The target is a bacterial 1-(5-phosphoribosyl)-5-[(5-phosphoribosylamino)methylideneamino] imidazole-4-carboxamide isomerase.

Target sequence: MLVIPAIDLKDGVCVRLEQGLMDRDTVFNDNPASQALEWQNQGAELLHIVDLDGAFAGTPRNKAAIEAIVKAISIPAQLGGGIRDLATIESYLSLGLSRVIIGTAAQRNPQLVKEACAKFPGRIVVGIDAKAGMVAVQGWAEVTGITAVDLARKFEDCGVAAIIYTDISRDGMLQGPNIEATRSLAEAVAIPVIASGGVSTLKDIENLMTIERSGVTGVITGKAIYTGAIRLHEAIALTGKDNQE

Starting minibinder sequence: GKLTPEEVKERATELLEMAASGEITSDEFFDALYALEDEADGNEDAEDFLFRIQSLFIYLNFI

In silico complex, binder last:
């Protein structure tokens, strides 16, 4: 199972948002390229980048920092946040990113995903946010929308490289990953699934490893590696030693 | 009344800040954001903004 560390970019720097978006005093590293090298040096094989300003604005906001990261590292990187059109995708890929992540736009405009996959084969990842296997839309109390499986299946034949799946079905939204919902999605599609959300301990990673055979090939770790609840090199060592073939 | 698209975006941003500070719970945040969807009333830009705010909140609190 691939352990994928995250870098969150705000105002051109790496941030750790322990107390919310408005706390700009929590700059984790004012040199994003140095932070990316740190994760690579701990054994990361893929870097996950989020343009927080871009996610908020709906347009790219941190291209200079992203370019600096990509130039500094030798491992592939993927990026999400603010991606709405083919021109933006092409621009990010031309910076040297391996993959781009279409999040909320995938649900609202599935045709964008299909066109992006046709133009940039193997380079498009889809992010799906869900609650108990139902796609996260406003008004979740009585979900009548599309299931995460239904949405993922829309992309199965167009060449999506991976699905990043976040399920928030646990009370308090701070519990471990939703193993059953993640397994169900991975079993329903051939697309590799990357688990996201609820990872706060090495035990959470161990629980995800039990569904690797179902098609869960990676896990994103963000908050936990910034707070020190998980040391990245220990998580990577865990997944490398407990590999069951 | 109805809110303009800009007022919807302003209110959604305020809700995100309140949830981040702990002034409201996650459940209260999602409920309030859902109510704002009615105020957006099919304005695609406002609705897209609400989706981005929801997704950003999920990322910051779960990932």
């Amino acid at each position: 199972m691939l352990v994928i560390p995250a870098i969150d970019l705000k105002d051109g720097v790496c941030v750790r948002l322990e107390q919310g978006l408005m706390d700009r005093d929590t700059v984790f590293n004012d040199n994003p390229a140095s932070q990316a090298l740190e994760w690579q040096n701990q054994g990361a094989e893929l870097l996950h980048i989020v343009d927080l300003d871009g996610a908020f604005a709906g347009t790219p906001r941190n291209k200079a920092a992203i370019e600096a990261i990509v130039k500094a590292i030798s491992i592939p990187a993927q990026l999400g946040g603010g991606i709405r059109d083919l021109a933006t995708i092409e621009s990010y890929l031309s910076l040297g990113l391996s993959r781009v992540i279409i999040g909320t736009a995938a649900q609202r405009n599935p045709q964008l995903v299909k066109e992006a996959c046709a133009k940039f084969p193997g380079r498009i990842v889809v992010g799906i946010d869900a609650k108990a296997g139902m796609v996260a839309v406003q008004g979740w109390a009585e979900v009548t929308g599309i299931t995460a499986v239904d949405l993922a299946r829309k992309f199965e034949d167009c060449g999506v490289a991976a699905i990043i799946y976040t399920d928030i079905s646990r009370d308090g939204m701070l519990q471990g990953p939703n193993i059953e919902a993640t397994r169900s999605l991975a079993e329903a599609v051939a697309i590799p699934v990357i688990a996201s959300g609820g990872v706060s301990t090495l035990k959470d990673i161990e629980n995800l490893m039990t569904i690797e055979r179902s098609g869960v090939t990676g896990v994103i770790t963000g908050k936990a590696i910034y707070t020190g609840a998980i040391r990245l090199h220990e998580a990577i060592a865990l997944t490398g030693k407990d590999n069951q073939e | 009344g109805k809110l303009t698209p800009e007022e919807v975006k302003e209110r959604a941003t305020e809700l995100l800040e309140m949830a981040a500070s702990g002034e409201i719970t996650s459940d209260e945040f999602f409920d309030a954001l859902y109510a704002l969807e009615d105020e957006a009333d099919g304005n695609e830009d406002a609705e897209d903004f609400l989706f981005r705010i929801q997704s950003l909140f999920i990322y910051l609190n779960f990932i």

Every structure and binding outcome here is a computational prediction, and none comes from an assay.

Problem: If I introduce Y34A into the starting binder, does predicted binding go down?

Solution: No, it holds steady. The binder's Y34, on helix 2, lies against the target's loop residues Q138 and G139, whereas alanine only grazes G139. Losing the ring costs little, which suggests that this contact is dispensable. The starting design remains the running best.

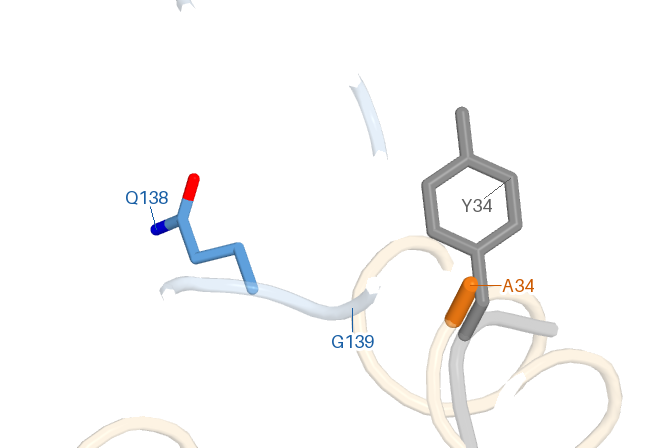
Y34A beside target Q138 and G139, with the old side chain in gray, the new one in orange and the target's residues in blue. The close-ups each come from a single predicted structure, whose polar contacts are dashed; the text follows the consensus of the predictions, so the two can differ.

Problem: Does the F49L mutant gain or lose predicted affinity for the target?

Solution: It loses predicted affinity, and the change is dropped. On helix 3, the binder's F49 rests against target F56, which leucine hardly reaches. Binder T13 also loses F56, and binder Y59 and L60 part from target L52. New contacts elsewhere do not make up the difference, so the pairing of the two aromatic rings probably helps seat the binder.

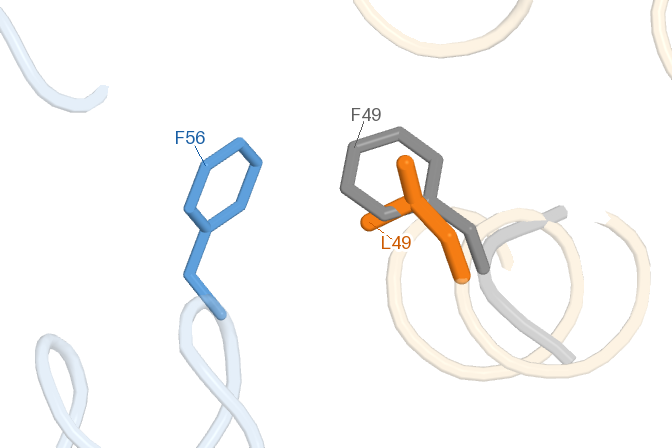
F49L next to target F56.

Problem: Does Y59L improve modelled binding to the target?

Solution: No, it makes modelled binding far worse. Y59, near the end of the binder's helix 3, hydrogen-bonds to target D8 and fits against target V50 and L52. With leucine, the binder cannot be placed reliably on the target. Leucine is hydrophobic but has no polar group to offer the aspartate, a plausible reason for the loss. Tyrosine stays.

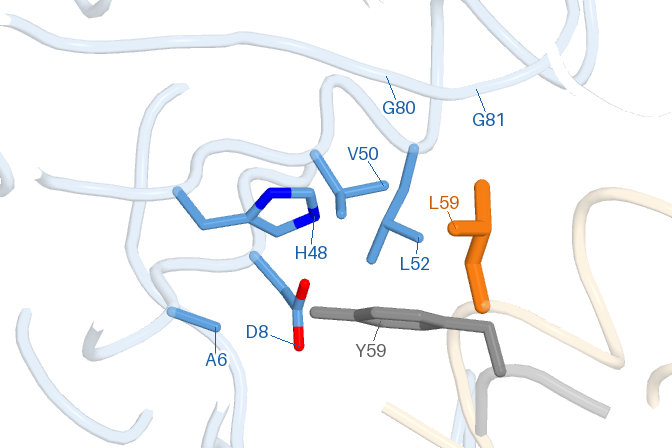
Y59L among target residues including D8, H48, V50 and L52.

Problem: What are D48Q, R52S, Y59H and L60V together likely to do to binding?

Solution: They are predicted to diminish it, so the set is discarded. All four lie on helix 3. Binder Q48 still touches target R84 but, being neutral, gives up the salt bridges to target R84 and R108. Binder S52 keeps the hydrogen bond to the target backbone at A55 but loses the one at F56. Binder H59 still bonds to target D8, while both it and binder V60 lose target L52, the valine now meeting target R16, Q19 and G20 as well as L17. Lost charge pairing and reduced packing may both matter, but no single change can be blamed.

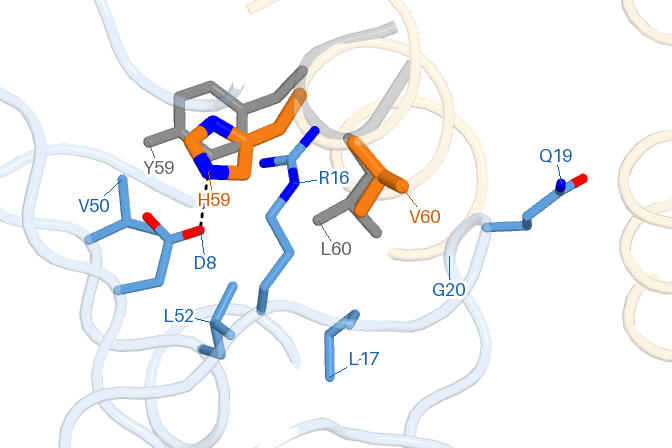
Y59H and L60V with target D8, R16, L17, Q19, G20, V50 and L52.

Problem: Is the R52V and S55K mutant a predicted upgrade over the running best for binding?

Solution: No, it is a large predicted downgrade and is set aside. In the running best, binder R52 hydrogen-bonds to the backbone of target A55 and F56, and binder S55 to target D129. The mutant has no dependable bound structure. Valine's side chain cannot make hydrogen bonds, and lysine may be too long for the serine's space, but their effects cannot be separated.

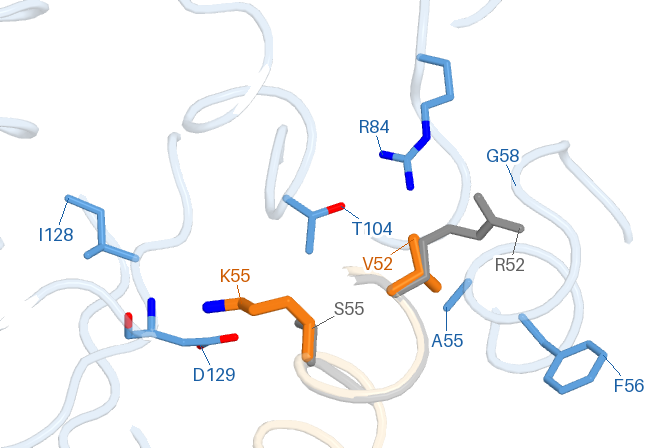
R52V and S55K overlaid on the earlier design's pose, near target A55, F56, R84 and D129.

Problem: Is the binder expected to bind worse after T13V and E37Q than the running best does?

Solution: Yes, it is expected to bind far worse, and neither change is kept. Binder T13, on helix 1, leans on target F56, while binder E37, on helix 2, only brushes target Q138. The mutant finds no convincing position on the target. These modest contacts do not explain so large a loss from two conservative changes.

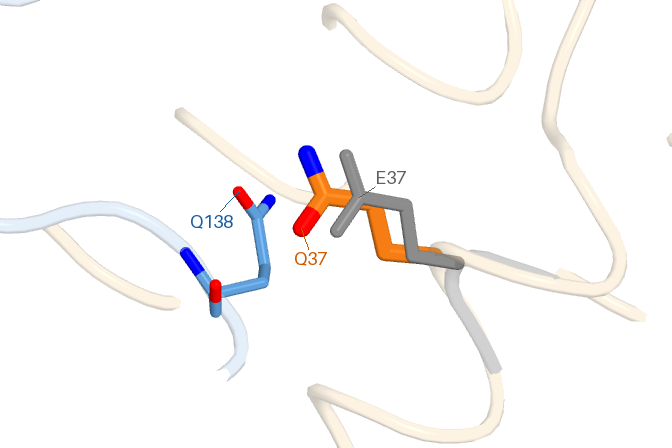
E37Q overlaid on the earlier design's pose, beside target Q138.

Problem: If I introduce E37T, does computed binding go down?

Solution: No, it holds steady. The binder's threonine turns a glancing contact with target Q138 into a hydrogen bond, and binder A20 and L60 pick up target L21 and G20, respectively. A new hydrogen bond often just replaces one to water, which may be why it brings no gain. The running best is unchanged.

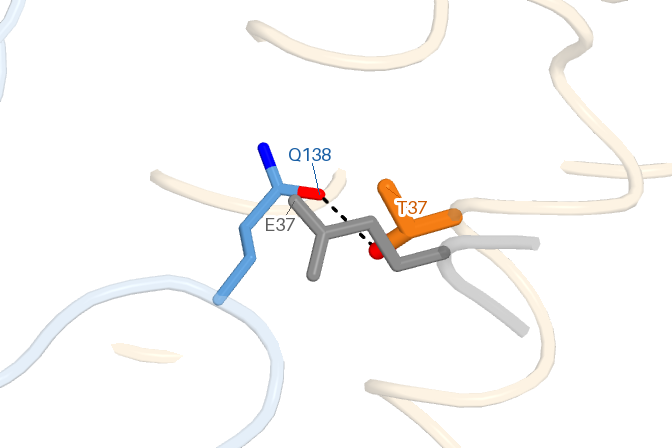
E37T next to target Q138.

Problem: Does a mutant carrying Y34S, F51N, I58R and Y59R gain or lose predicted affinity?

Solution: It loses a great deal of predicted affinity and is not kept. Before the changes, binder F51 nestles among target T104, R108, V137 and Q138, binder I58 lies against target D129 and I168, and binder Y59 reaches target D8, V50 and L52. The mutant makes all three polar or charged, removes the ring of binder Y34, and yields no trustworthy complex. Nearby aspartates might seem to invite arginines, but shape and hydrophobic packing probably matter more. Each change's share is unknown.

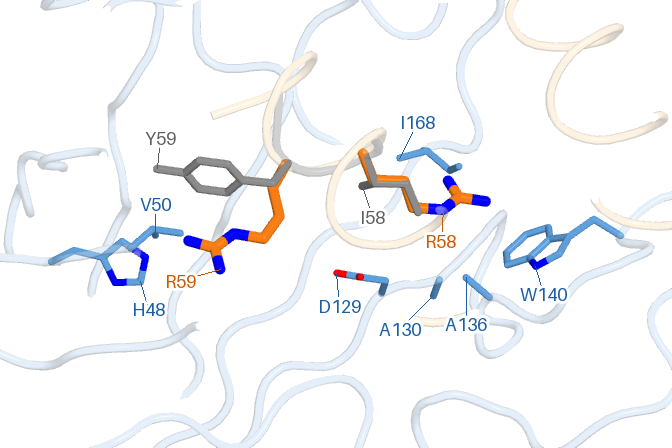
Y59R and I58R overlaid on the earlier design's pose, near target V50, D129, W140 and I168.

Problem: Does S55R improve predicted binding to the target?

Solution: No, it makes predicted binding worse, so serine stays. The binder's small S55 hydrogen-bonds to target D129, and arginine forms a salt bridge with the same residue. However, helix 1 contacts rearrange: binder T13 loses target F56, and binder E17 comes near the like-charged target D23. The long side chain may displace the binder enough to outweigh the new charge pair.

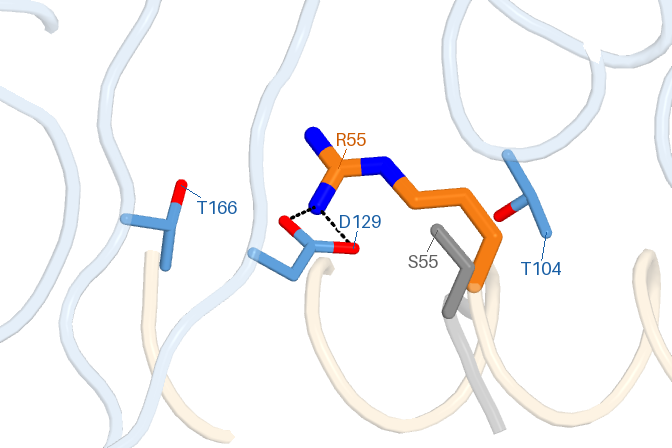
S55R with target T104, D129 and T166.

Problem: What is R52N likely to do to binding?

Solution: It is predicted to diminish it. The binder's R52 hydrogen-bonds to the backbone of target A55 and F56 and lies against target G58. Asparagine only skims target A55, G82 and T104, and binder Y59 loses target L52. Polarity alone seems insufficient without arginine's reach, and the change is dropped.

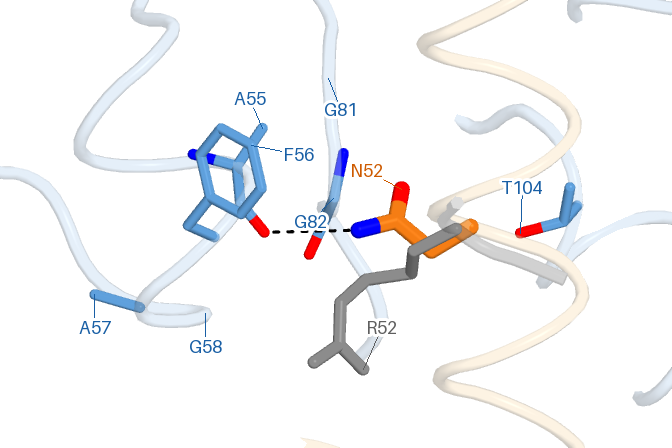
R52N among target residues including A55, F56, G58, G82 and T104.

Problem: Is R52A an upgrade over the running best for modelled binding?

Solution: No, it is a downgrade, and the binder keeps R52. Alanine removes a positive charge close to target R84, but it also gives up the hydrogen bonds to the target backbone, and binder L60 loses target L52. Arginine's contacts appear to be worth more than any repulsion costs.

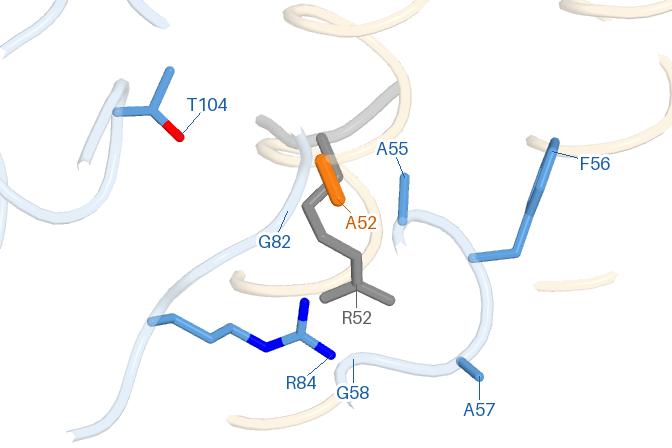
R52A among target residues including A55, F56, G82 and R84.

Problem: Is the binder expected to bind worse after Y34N than the running best does?

Solution: No, it is expected to bind about the same, and Y34 stays. The binder's asparagine makes only faint contact with target Q138 and G139, where the tyrosine lay. As with alanine, the result suggests that this position does not need a large aromatic side chain.

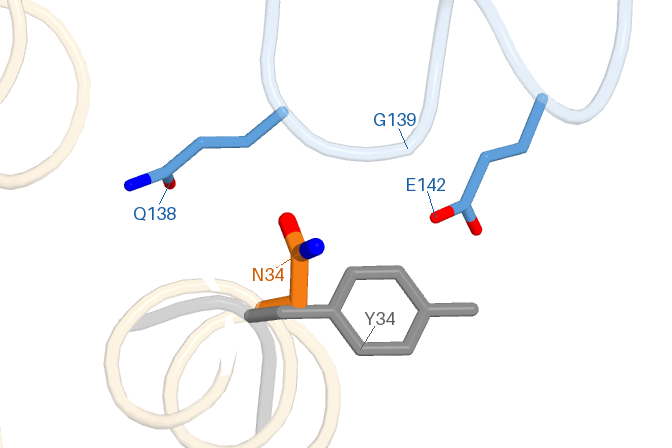
Y34N with target Q138, G139 and E142.

Problem: If I introduce T13I, does predicted binding go down?

Solution: No, it holds steady, and the running best stands. The binder's isoleucine meets target F56 as threonine does, and helix 1 adds contacts with target Q19 and L21 without benefit. The threonine hydroxyl therefore seems unnecessary. With T13I and E37T each tolerated, the large loss from T13V with E37Q remains unexplained.

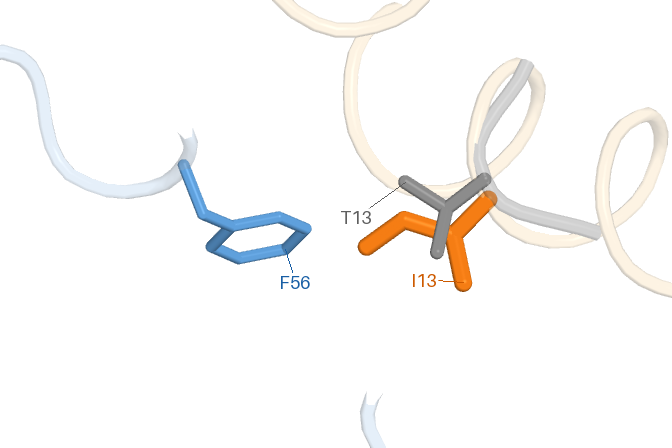
T13I beside target F56.

Problem: Does the L50Q mutant gain or lose computed affinity for the target?

Solution: It loses computed affinity heavily and is discarded. Binder L50, on helix 3, has no consistent contact with the target, yet the glutamine mutant cannot be positioned with any confidence. Interface contacts do not account for this. The leucine may help hold the binder's own helices together, a job that suits a polar amide poorly.

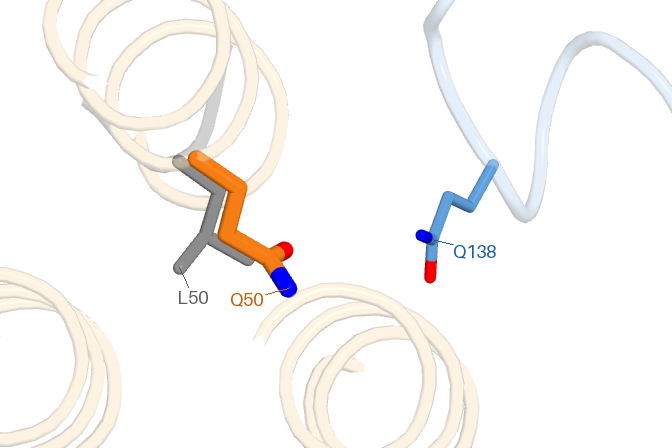
L50Q with target Q138.

Problem: Do D31A, D38K, Y59H and I63V together improve predicted binding?

Solution: Yes, and this mutant becomes the running best. Binder H59 preserves the hydrogen bond to target D8 and the contact with V50, though it does not reach L52. At the binder's tip, V63 gives up isoleucine's packing against target T166 and S196, but adds a backbone hydrogen bond to target G222 alongside the one to K223. Binder positions 31 and 38, on helix 2, have no lasting target contact before or after, although their changes make the binder less negative. Y59H has now appeared in both a losing and a winning set, and the credit belongs to the group.

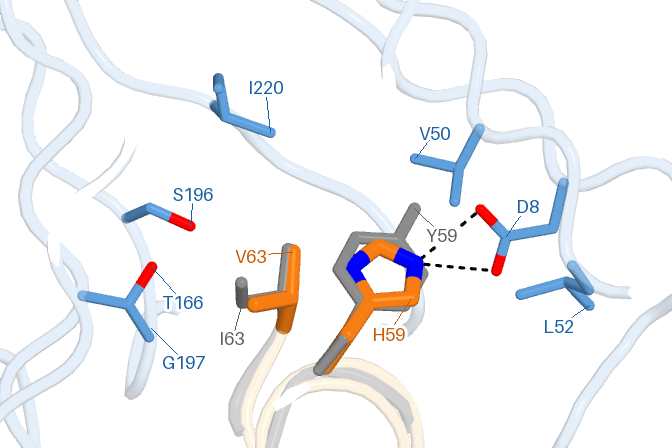
I63V and Y59H among target residues including D8, V50, L52, T166 and S196.

Problem: What is A20L likely to do to binding?

Solution: It is predicted to enhance it, and the change is carried forward. In the running best, A20 on the binder's helix 1 touches target L21, whereas leucine settles against target G20. Glycine has no side chain, so a larger hydrophobic neighbor may cover this loop better. Elsewhere, binder D48 regains its salt bridge with target R108 and binder R52 meets target R84, while binder Q54 and L60 loosen from target A136 and G20. Some of the gain may thus be indirect.

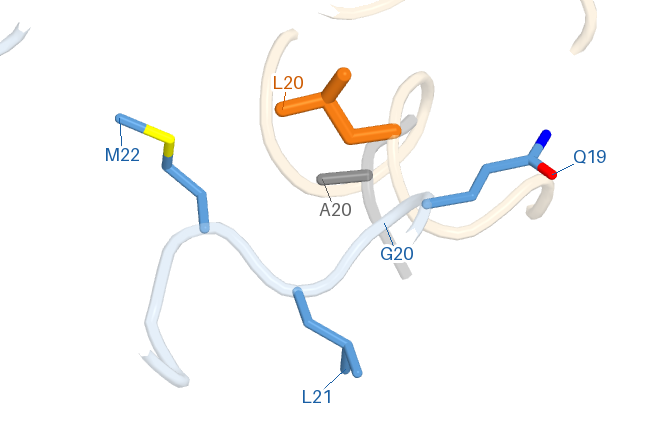
A20L beside target Q19, G20, L21 and M22.

Problem: Is the Q54N and N61K mutant a predicted upgrade over the running best for binding?

Solution: Yes, it is a predicted upgrade, and both helix 3 changes are kept. Binder Q54 only brushes the target loop from A136 to W140, while the shorter asparagine hydrogen-bonds to the A136 backbone and rests against Q138. Binder K61 gives up asparagine's contact with target M173 and just grazes target K223. A better-placed amide at binder position 54 is a plausible explanation, but neither change is tested alone.

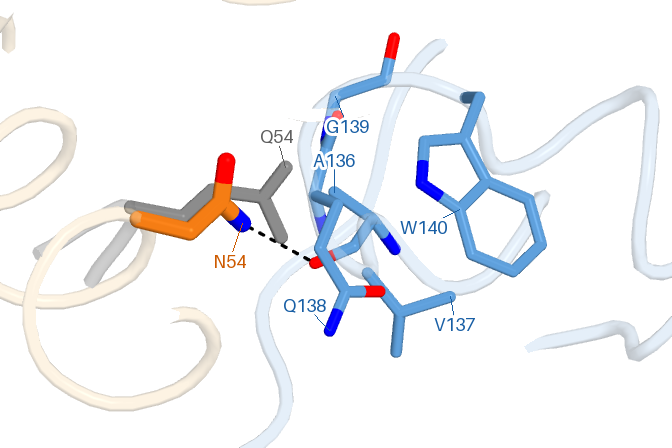
Q54N with target A136, V137, Q138, G139 and W140.

Problem: Is the binder expected to bind worse after S21A than the running best does?

Solution: No, it is expected to bind about the same, so serine stays. Binder S21, on helix 1, scarcely meets target G20 and L21, and alanine makes a similarly faint contact with target Q19. Neither side chain appears to contribute much.

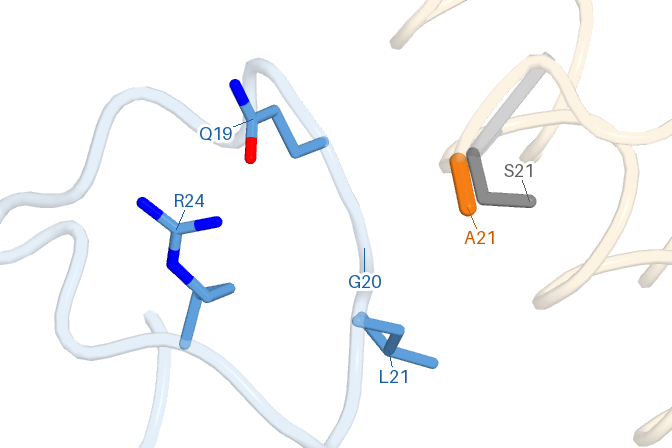
S21A near target Q19, G20, L21 and R24.

The best design overall carries A20L, D31A, D38K, Q54N, Y59H, N61K and I63V. It is predicted to bind far better than the starting design, and its interface is modelled with confidence.

Final sequence: GKLTPEEVKERATELLEMALSGEITSDEFFAALYALEKEADGNEDAEDFLFRINSLFIHLKFV

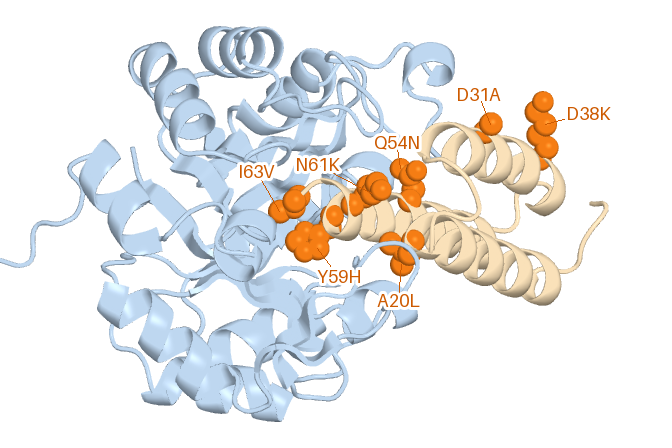
The whole final complex, with the target in pale blue, the binder in pale orange and the side chains that differ from the start as orange spheres.

For this target, the predictions favor a binder whose helix 3 carries most of the interface. Single changes support an aromatic F49 against target F56, a long R52 that donates hydrogen bonds to the backbone of target A55 and F56, and a small, polar S55 at target D129. Binder position 59 appears to need a ring that can hydrogen-bond to target D8, as tyrosine and histidine both do. On helix 1, leucine is favored over alanine at binder position 20, beside target G20.

Other preferences rest on grouped changes and modelled contacts, so they are less certain. The binder's acidic E44, E47 and D48 pair with target R108, and D48 also pairs with target R84. Its hydrophobic F51, I58 and L60 cover target V137, I168 and L52, respectively. Its N54 bonds to the backbone of target A136, and its terminal V63 makes backbone bonds with target G222 and K223.

The predictions tolerate the single changes tried at binder positions 13, 21, 34 and 37, though not T13V paired with E37Q. They disfavor shortening R52, putting a long basic residue at 55, using leucine at 49 or 59, and making L50 polar even though it has no regular partner on the target. They also give little reason to add a salt bridge if it disturbs the surrounding fit.